# Helical minibinder variants against the flavin prenyltransferase UbiX

The binder covered a surface of the bacterial flavin prenyltransferase UbiX made up of two helical segments and their neighbouring loops. Leucine, proline and phenylalanine side chains gave much of this surface a nonpolar character, with arginines and a glutamate contributing charge. The starting design, a 72-residue minibinder, laid two helices across it.

Target sequence: MRIVVAITGASGSIYGYSLIRSLHQLGVEVYIIATGAGENVLGYECGIKLQELEQYGTVLSNTDLFAPVASGSFKTDGMVIIPCSMNTLGAIANGMGDTLLNRAASVVLKERRRLVIVPRETPLHLIHLENMLRLARAGADIVPASPGFYNHPTEIWELVNFMNARVLDAFGIEHPLMKRWGES

Starting binder sequence: GRERLKQVRRQFIKENRASKRALEKLLKLIKENPEVSDEPEQDTKFLEKLIKYYEDLEKEMVALFDDMIRRA

Backbone model:
């Protein structure tokens, strides 16, 4: 299985980081794209430099429009944008393809592969909601992240894993990480 | 610990309900003014599904928070 994971500049980079680790642990071939803002937020919130993600998958430059994920002939099982900023949401909803992230999302939609969008911010006005509607009409799954994590204390990992299980379900990936120990 | 988890739970509920309310306002707008949408039937179905998502998310996450708080 091959999945593209994109990290953007919305708060909640721990969701993206944790999902990449989970996918790698499950034996999924992961391709990783980060926006410049996403890289900064990952560093600020998680203390993780983008190159550290190379241990979990192939890190691609968001400026490399010749990367394999920019072509429909490179077969993937889909793409997830986690977290998805409202700027990225708007760019994809309006068909912009000027970055690898935007191009890869456009390819996934064109090829009728699964696109999962995990917005982090509360949609506060009509334009954000209209962009979500546009993507939903194009076949994307909108899976909003849980709001409200202003710190990254270790006690929130169960919450992060619970949220990421919904993303794994959207791809049809069996998810042993939600199963604690025991008979149930 | 426990007090921090209670604070995070309150913030989650507040923000989750704010998101749901924004969707409800848009749903009402489209139902009362279908001409604002190119696909009003499809949009209302999607919005109803997403509102349900937020309702289910609140119940499930609160249950998880309460369990974590009990164990803390």
């Amino acid at each position: 299985m091959r999945i593209v994971v994109a990290i953007t500049g919305a708060s909640g980079s721990i969701y993206g980081y944790s999902l990449i680790r989970s996918l790698h642990q499950l034996g999924v071939e992961v391709y990783i794209i980060a926006t410049g803002a996403g890289e900064n937020v990952l560093g600020y919130e998680c203390g993780i430099k983008l190159q550290e993600l190379e241990q979990y998958g192939t890190v691609l430059s968001n400026t490399d429009l010749f990367a394999p994920v920019a072509s429909g002939s490179f077969k993937t099982d889909g793409m997830v944008i986690i977290p998805c900023s409202m700027n990225t949401l708007g760019a994809i909803a309006n068909g912009m393809g000027d970055t690898l992230l935007n191009r890869a999302a456009s390819v996934v939609l064109k090829e009728r592969r699964r696109l999962v969008i995990v917005p982090r911010e509360t949609p506060l006005h009509l334009i954000h909601l209209e962009n979500m509607l546009r993507l939903a009409r194009a076949g994307a799954d909108i899976v909003p992240a849980s709001p409200g994590f202003y710190n990254h204390p270790t006690e929130i990992w169960e919450l992060v894993n619970f949220m990421n299980a919904r993303v794994l379900d959207a791809f049809g990936i069996e998810h042993p990480l939600m199963k604690r120990w025991g008979e149930s | 610990g426990r007090e921090r988890l209670k604070q995070v739970r309150r913030q989650f509920i507040k923000e989750n309900r704010a998101s749901k309310r924004a969707l409800e306002k848009l749903l009402k707008l489209i139902k009362e003014n279908p001409e604002v949408s190119d696909e009003p039937e499809q949009d209302t179905k999607f919005l109803e599904k997403l509102i349900k998502y937020y309702e289910d998310l609140e119940k499930e996450m609160v249950a998880l928070f309460d369990d974590m708080i009990r164990r803390a």

All structures, and all gains, losses and neutral effects, were computed rather than measured. Each variant was made from and compared with the baseline, meaning the best design up to that point. Edits were always to the binder, and every residue numbered above 72 belongs to the target.

## 1. Leu29 to Ala and Asp56 to Gly

Changing Leu29 to Ala and Asp56 to Gly was expected to leave affinity about the same. Position 29, in the first helix, had no stable target contact before or after. Asp56, in the second helix, had none either, and its replacement only grazed target Arg166. Binder Phe46 gained packing against Met132. The edited sites probably contributed little to the interface, and the starting design remained the baseline.

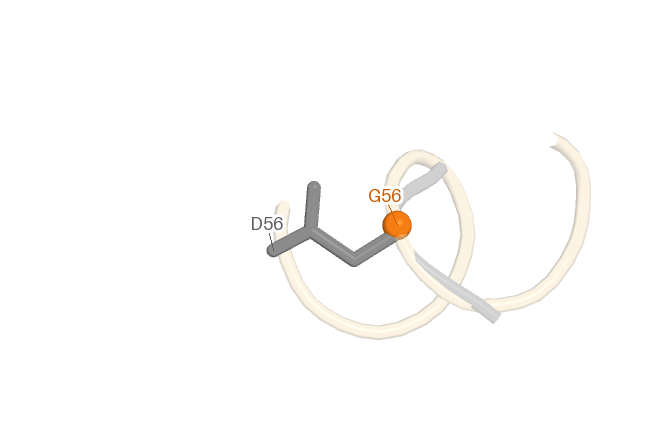
Asp56 to Gly, with the old side chain in gray and the new residue in orange; target residues, blue in close-ups, are too distant to appear here. Only one of the repeated predictions is pictured each time, with dashes for its possible hydrogen bonds; the discussion ignores those that don't recur across predictions.

## 2. Asn16 to Ile and Ser37 to Gln

The variant combining Asn16 to Ile with Ser37 to Gln was expected to reduce affinity. Asn16, in the first helix, had made no lasting target contact, while loop residue Ser37 had lightly touched target Arg137. The variant could not be placed reliably on the target, so contacts did not explain the loss or assign it to either edit. Both were dropped.

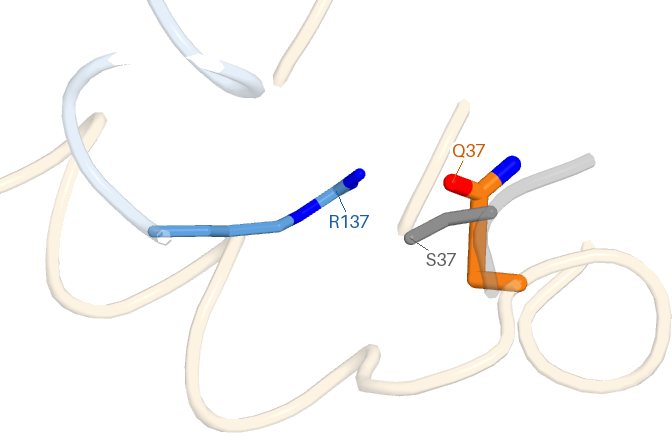
Ser37 to Gln beside target Arg137.

## 3. Glu15 to Asn

No appreciable change in affinity was expected from Glu15 to Asn. The glutamate, in the first helix, had brushed target loop residues Arg120, Thr122, Pro147 and Gly148, whereas the shorter asparagine settled against Thr122. Elsewhere, binder Ser19 gained packing with Leu124, and Phe46 with Met132. These adjustments brought no evident net benefit, and Glu15 stayed.

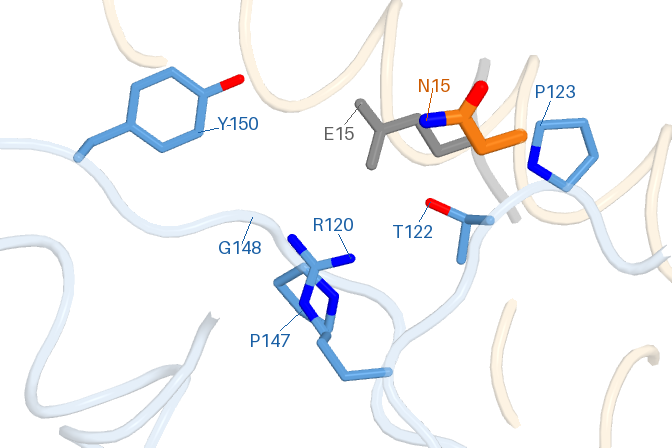
Glu15 to Asn among target Arg120, Thr122, Pro147 and Gly148.

## 4. Val8 to Phe and Gln11 to Ile

Two edits in the first helix, Val8 to Phe and Gln11 to Ile, were together expected to have little effect on affinity. Valine had scarcely reached target Phe149, while the larger ring rested against both Phe149 and Ile156. Position 11 formed no persistent contact with either side chain. The added nonpolar contact did not set the pair apart, and neither edit was retained.

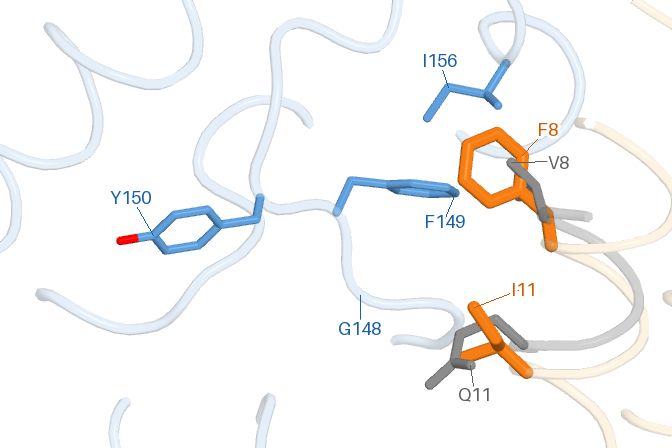
Val8 to Phe and Gln11 to Ile with target Gly148, Phe149, Tyr150 and Ile156.

## 5. Arg4 to Tyr and Phe65 to Leu

Arg4 to Tyr, paired with Phe65 to Leu, was expected to enhance affinity. Near the start of the first helix, Arg4 had made only glancing contact with target Asn151 and Glu155. Tyrosine packed against Tyr150, His152, Glu155 and Ile156 and hydrogen-bonded to the His152 backbone. In the second helix, Leu65 kept the contact that phenylalanine had made with Leu159.

The backbone of binder Gly1 also gained a hydrogen bond to Glu155, and Leu64 reached Trp181. This end of the binder may have seated more snugly, although the contributions of the two edits could not be separated. Both entered the baseline.

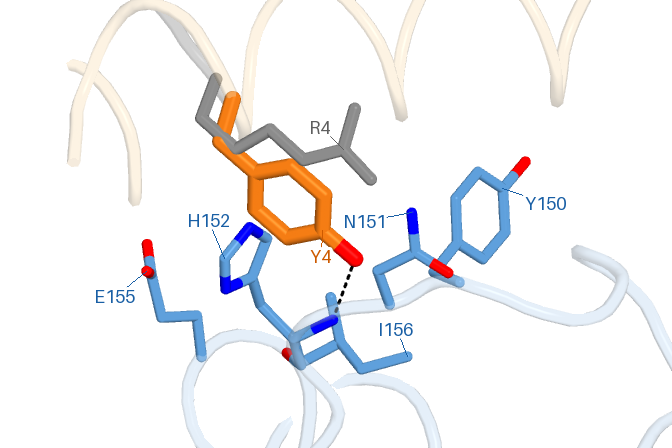
Arg4 to Tyr with target Tyr150, Asn151, His152, Glu155 and Ile156.

## 6. Val8 to Arg and Leu50 to Arg

Together, Val8 to Arg and Leu50 to Arg were expected to reduce affinity sharply. In the baseline, Val8 lay against target Tyr150, and Leu50, in the second helix, against Pro144. No dependable binding arrangement emerged for the variant. Burying a long, charged side chain at the nonpolar Pro144 contact was a plausible cause, but Arg8 could also have contributed. Neither edit was kept.

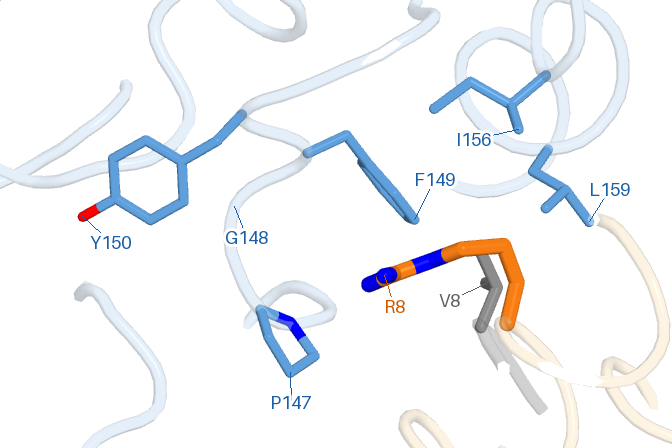
Val8 to Arg near target Pro147, Phe149, Tyr150, Ile156 and Leu159.

## 7. Tyr4 to Thr

Affinity was expected to hold roughly steady after changing Tyr4 to Thr. Threonine still touched target Tyr150 and Glu155 but gave up the packing with His152 and Ile156, along with the backbone hydrogen bond. Those tyrosine contacts therefore seemed dispensable, a caution against crediting the gain in variant 5 to the aromatic ring. The baseline kept Tyr4.

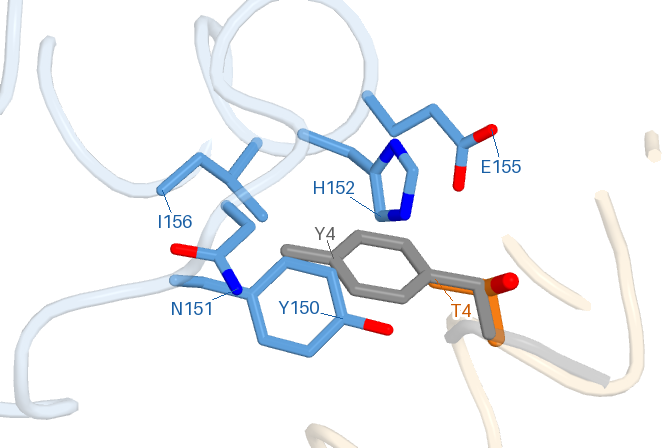
Tyr4 to Thr with target Tyr150, His152, Glu155 and Ile156.

## 8. Tyr53 to Leu

Tyr53 to Leu, in the second helix, was expected to reduce affinity. Tyrosine had packed against target Val143 and Pro144 and formed a hydrogen bond with the Pro144 backbone. Leucine, which is shorter and has no hydroxyl, only skimmed Ile142 and Arg166. New packing between binder Leu57 and Arg166 apparently could not make up for these losses, and Tyr53 was retained.

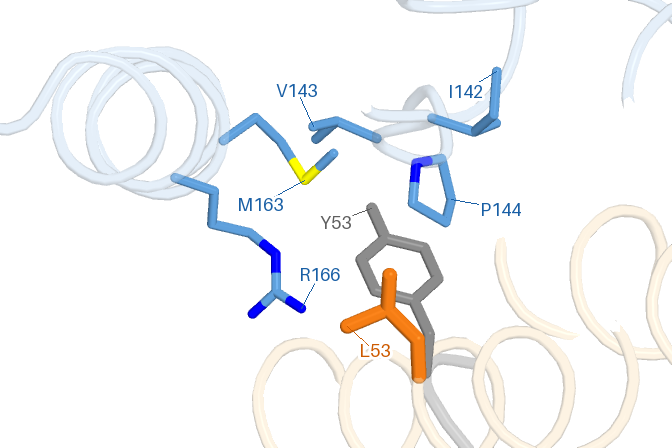
Tyr53 to Leu near target Ile142, Val143, Pro144 and Arg166.

## 9. Glu15 to Gln

With Glu15 to Gln, expected affinity was essentially unchanged. In this baseline, glutamate formed a salt bridge with target Arg120, touched Thr122 and hydrogen-bonded to the Gly148 backbone. The neutral amide preserved only the hydrogen bond, suggesting that the charge added little, perhaps because water competed for it. The edit was not adopted.

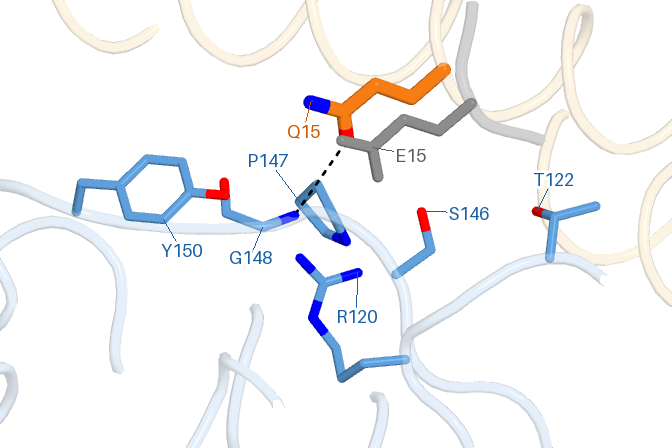
Glu15 to Gln with target Arg120, Thr122 and Gly148.

## 10. Val8 to Tyr and Glu60 to Trp

The combination of Val8 to Tyr and Glu60 to Trp was expected to be neutral for affinity. Tyr8 exchanged valine's contact with target Tyr150 for packing against Pro147, Phe149 and Leu159, plus hydrogen bonds to Ser146 and the Pro147 backbone. Trp60, in the second helix, stayed against Phe162 but lacked glutamate's salt bridge to Arg166.

Binder Glu15 gained contact with Pro147 while losing its bond to Gly148, and Met61 lost contact with Met163. Gains and losses may have cancelled, or each may have mattered little. The baseline stood.

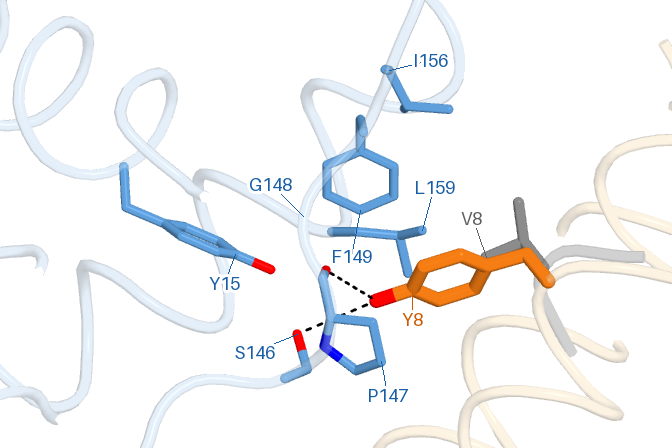
Val8 to Tyr among target Ser146, Pro147, Phe149 and Leu159.

## 11. Ser19 to Asn

Changing Ser19 to Asn was expected to enhance affinity. From the first helix, serine had only just reached target loop residues Glu121, Thr122 and Leu124. Asparagine hydrogen-bonded to Thr122 and to the backbones of Glu121 and Leu124, and packed against Thr122 and Leu124. Its amide extends farther and carries separate donor and acceptor groups, which probably suited the exposed loop backbone. Asn19 was carried forward.

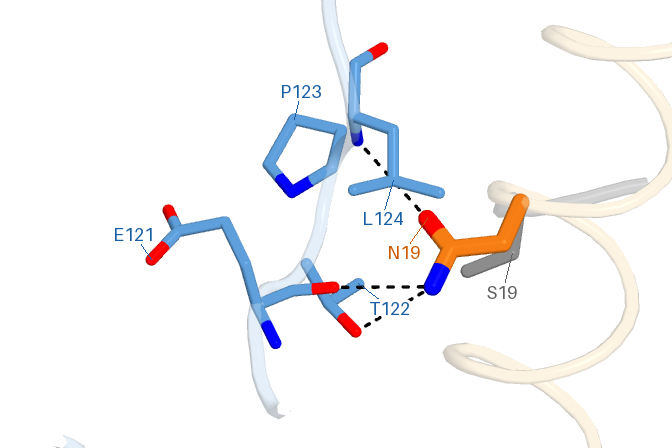
Ser19 to Asn beside target Glu121, Thr122, Pro123 and Leu124.

## 12. Ala22 to Phe

A large reduction in affinity was expected from Ala22 to Phe. Alanine, in the first helix, had rested on target Leu124, and the ring additionally reached His125 and Leu129. However, binder Asn19 lost its hydrogen bond to Glu121, Gln42 its packing with Arg137, and Leu47 its packing with Leu133. The extra bulk probably wedged the binder away from contacts on both helices. Ala22 stayed.

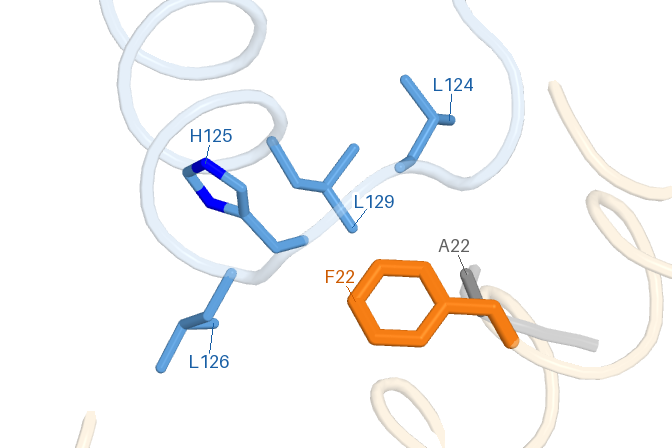
Ala22 to Phe with target Leu124, His125, Leu126 and Leu129.

## 13. Leu23 to Val

At the adjacent position, Leu23 to Val was expected to enhance affinity. Both side chains packed against target Leu129, so the contacts did not explain the difference. The smaller valine may have fitted the space more comfortably while remaining hydrophobic. This variant became the baseline.

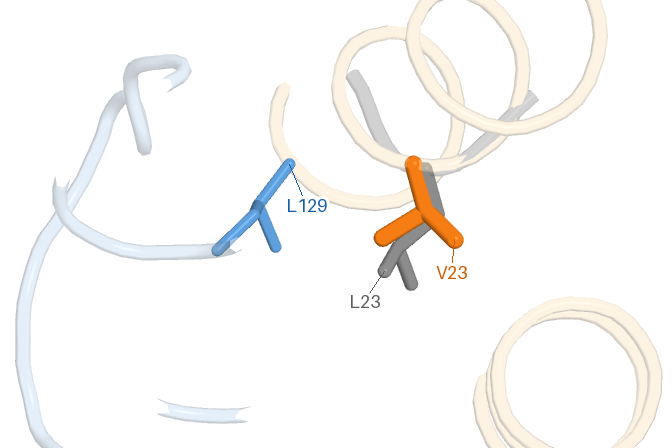
Leu23 to Val beside target Leu129.

## 14. Asp43 to Leu

Asp43 to Leu, early in the second helix, was expected to reduce affinity. Aspartate had combined packing against target Leu133 with a salt bridge to Arg137. Leucine kept the former and added Leu129, but could not pair with the charge.

Binder Gln42 gained a hydrogen bond to Arg137, Glu15 touched Pro147, and Leu26 touched His125. Meanwhile, Ala22, Leu47 and Tyr53 lost packing with Leu124, Leu133 and Val143, respectively. The salt bridge may thus have helped align the wider interface, and Asp43 was kept.

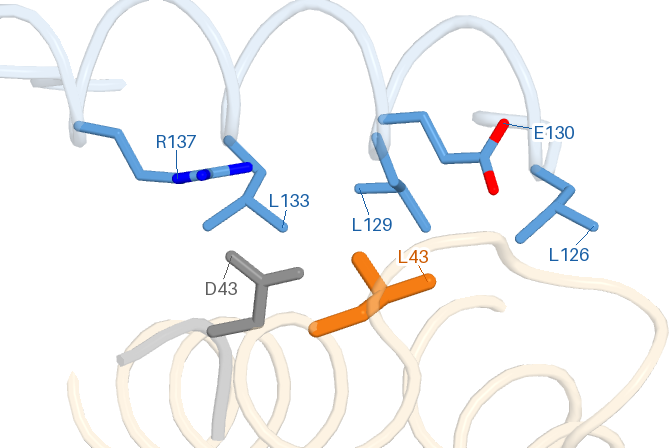
Asp43 to Leu near target Leu129, Leu133 and Arg137.

## 15. Glu60 to Leu

Glu60 to Leu was expected to make little difference to affinity. Leucine maintained the packing against target Phe162 without the salt bridge to Arg166. Unlike the ion pair at position 43, this one appeared replaceable. The baseline was unchanged.

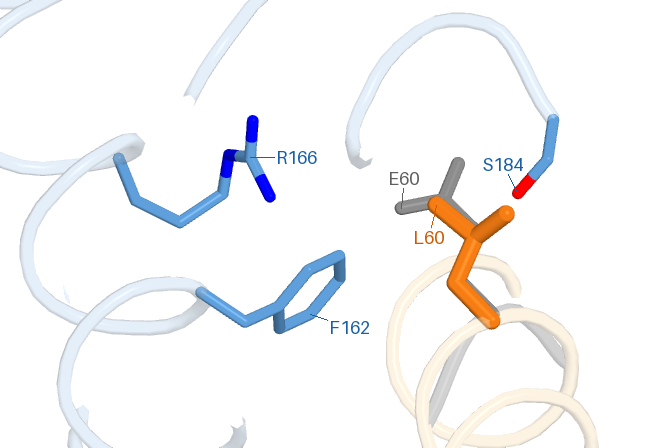
Glu60 to Leu with target Phe162, Arg166 and Ser184.

## 16. Glu60 to Tyr

For Glu60 to Tyr, expected affinity again stayed near the baseline. Tyrosine also preserved contact with target Phe162 and gave up the Arg166 salt bridge. Taken with leucine and tryptophan, this suggested that varied side chains could serve here while resting against Phe162. Glu60 remained.

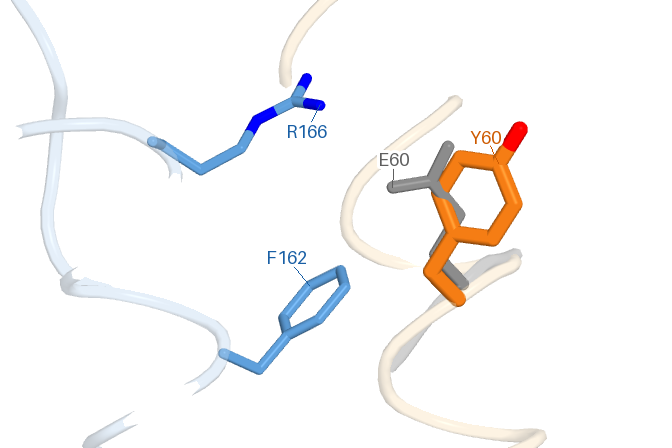
Glu60 to Tyr with target Phe162 and Arg166.

## 17. Phe12 to Leu and Tyr54 to Trp

Making Phe12 to Leu and Tyr54 to Trp together was expected to leave affinity largely unaltered. In the first helix, Leu12 retained contact with target Pro147 but not Ser146, which gained a hydrogen bond with binder Asn16. In the second, Trp54 lay against Pro144 as tyrosine had. Binder Glu39 lost its packing with Arg137. Both prolines seemed to accept alternative hydrophobic partners, but the edits were not carried forward.

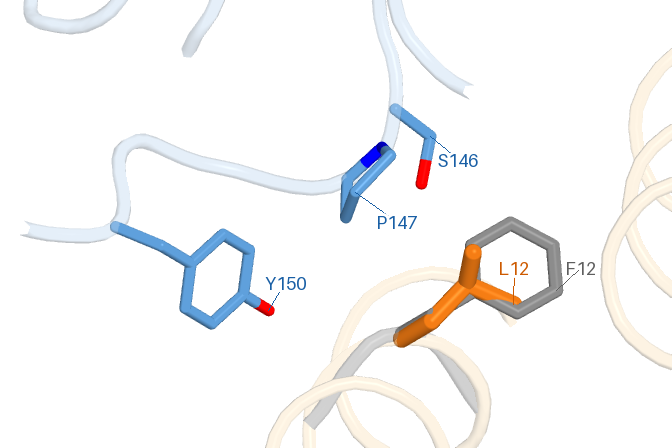
Phe12 to Leu near target Ser146, Pro147 and Tyr150.

## 18. Gln7 to Met and Gln11 to Arg

Gln7 to Met with Gln11 to Arg was expected neither to enhance nor to reduce affinity noticeably. Neither glutamine in this part of the first helix had engaged the target consistently, whereas both replacements packed against Tyr150. Such contacts from flexible side chains at the interface edge were probably worth little, and the baseline was retained.

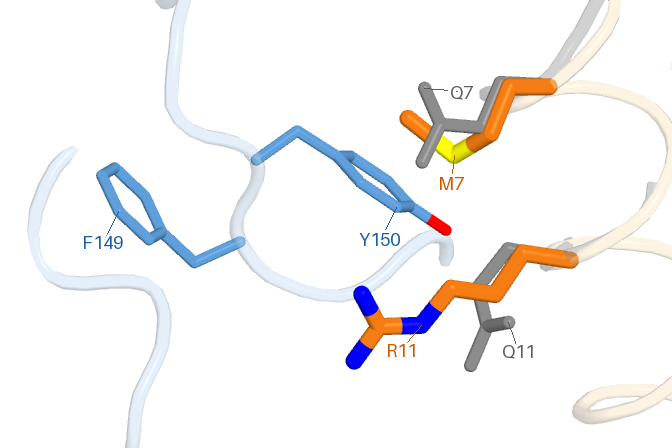
Gln7 to Met and Gln11 to Arg beside target Phe149 and Tyr150.

## The final design and the target's preferences

The best design was variant 13, which carried Arg4 to Tyr, Ser19 to Asn, Leu23 to Val and Phe65 to Leu. Together these edits were expected to enhance affinity greatly over the start, and the interface was predicted with confidence.

Final binder sequence: GREYLKQVRRQFIKENRANKRAVEKLLKLIKENPEVSDEPEQDTKFLEKLIKYYEDLEKEMVALLDDMIRRA

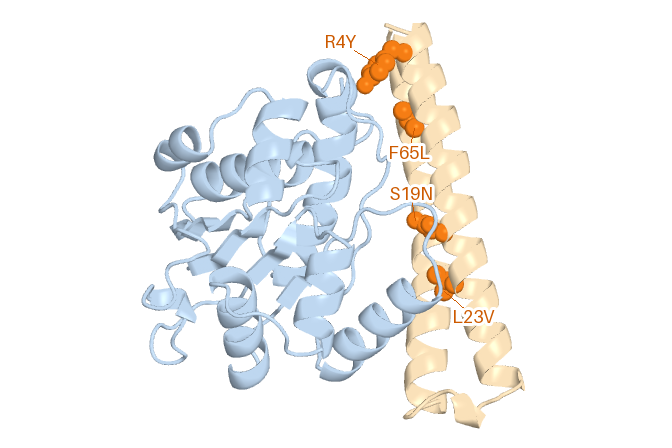
The whole final complex, with the target in pale blue, the binder in pale orange and the side chains that differ from the start as orange spheres.

The predictions favored a broad hydrophobic face. Binder Val23, Leu26, Phe46 and Leu47 covered the target helix bearing Leu126, Leu129 and Leu133. Leu50, Tyr53 and Tyr54 gathered at Pro144, while Leu57, Met61, Leu64, Leu65 and Met68 lined the helix bearing Leu159, Phe162 and Met163. Many of these residues were never edited, so their roles rested on modelled contacts alone.

Single edits gave the clearest guidance. They favored an asparagine amide at position 19 to bond with the target loop, a compact valine at 23, a small residue at 22, a carboxylate at 43 facing Arg137, and a tyrosine at 53 to pack and hydrogen-bond at Pro144. Tyr4 and Leu65 were favored as a pair, with threonine serving about as well at position 4. Positions 15 and 60 tolerated loss of their charge, and added contacts at 7, 8 and 11 brought no predicted gain in the combinations tried.

The predictions argued against a bulky ring at position 22, leucine at 43 or 53, arginines together at 8 and 50, and Ile16 combined with Gln37. Overall, they favored side chains that fitted the available space and met specific polar partners over those that simply touched more of the target.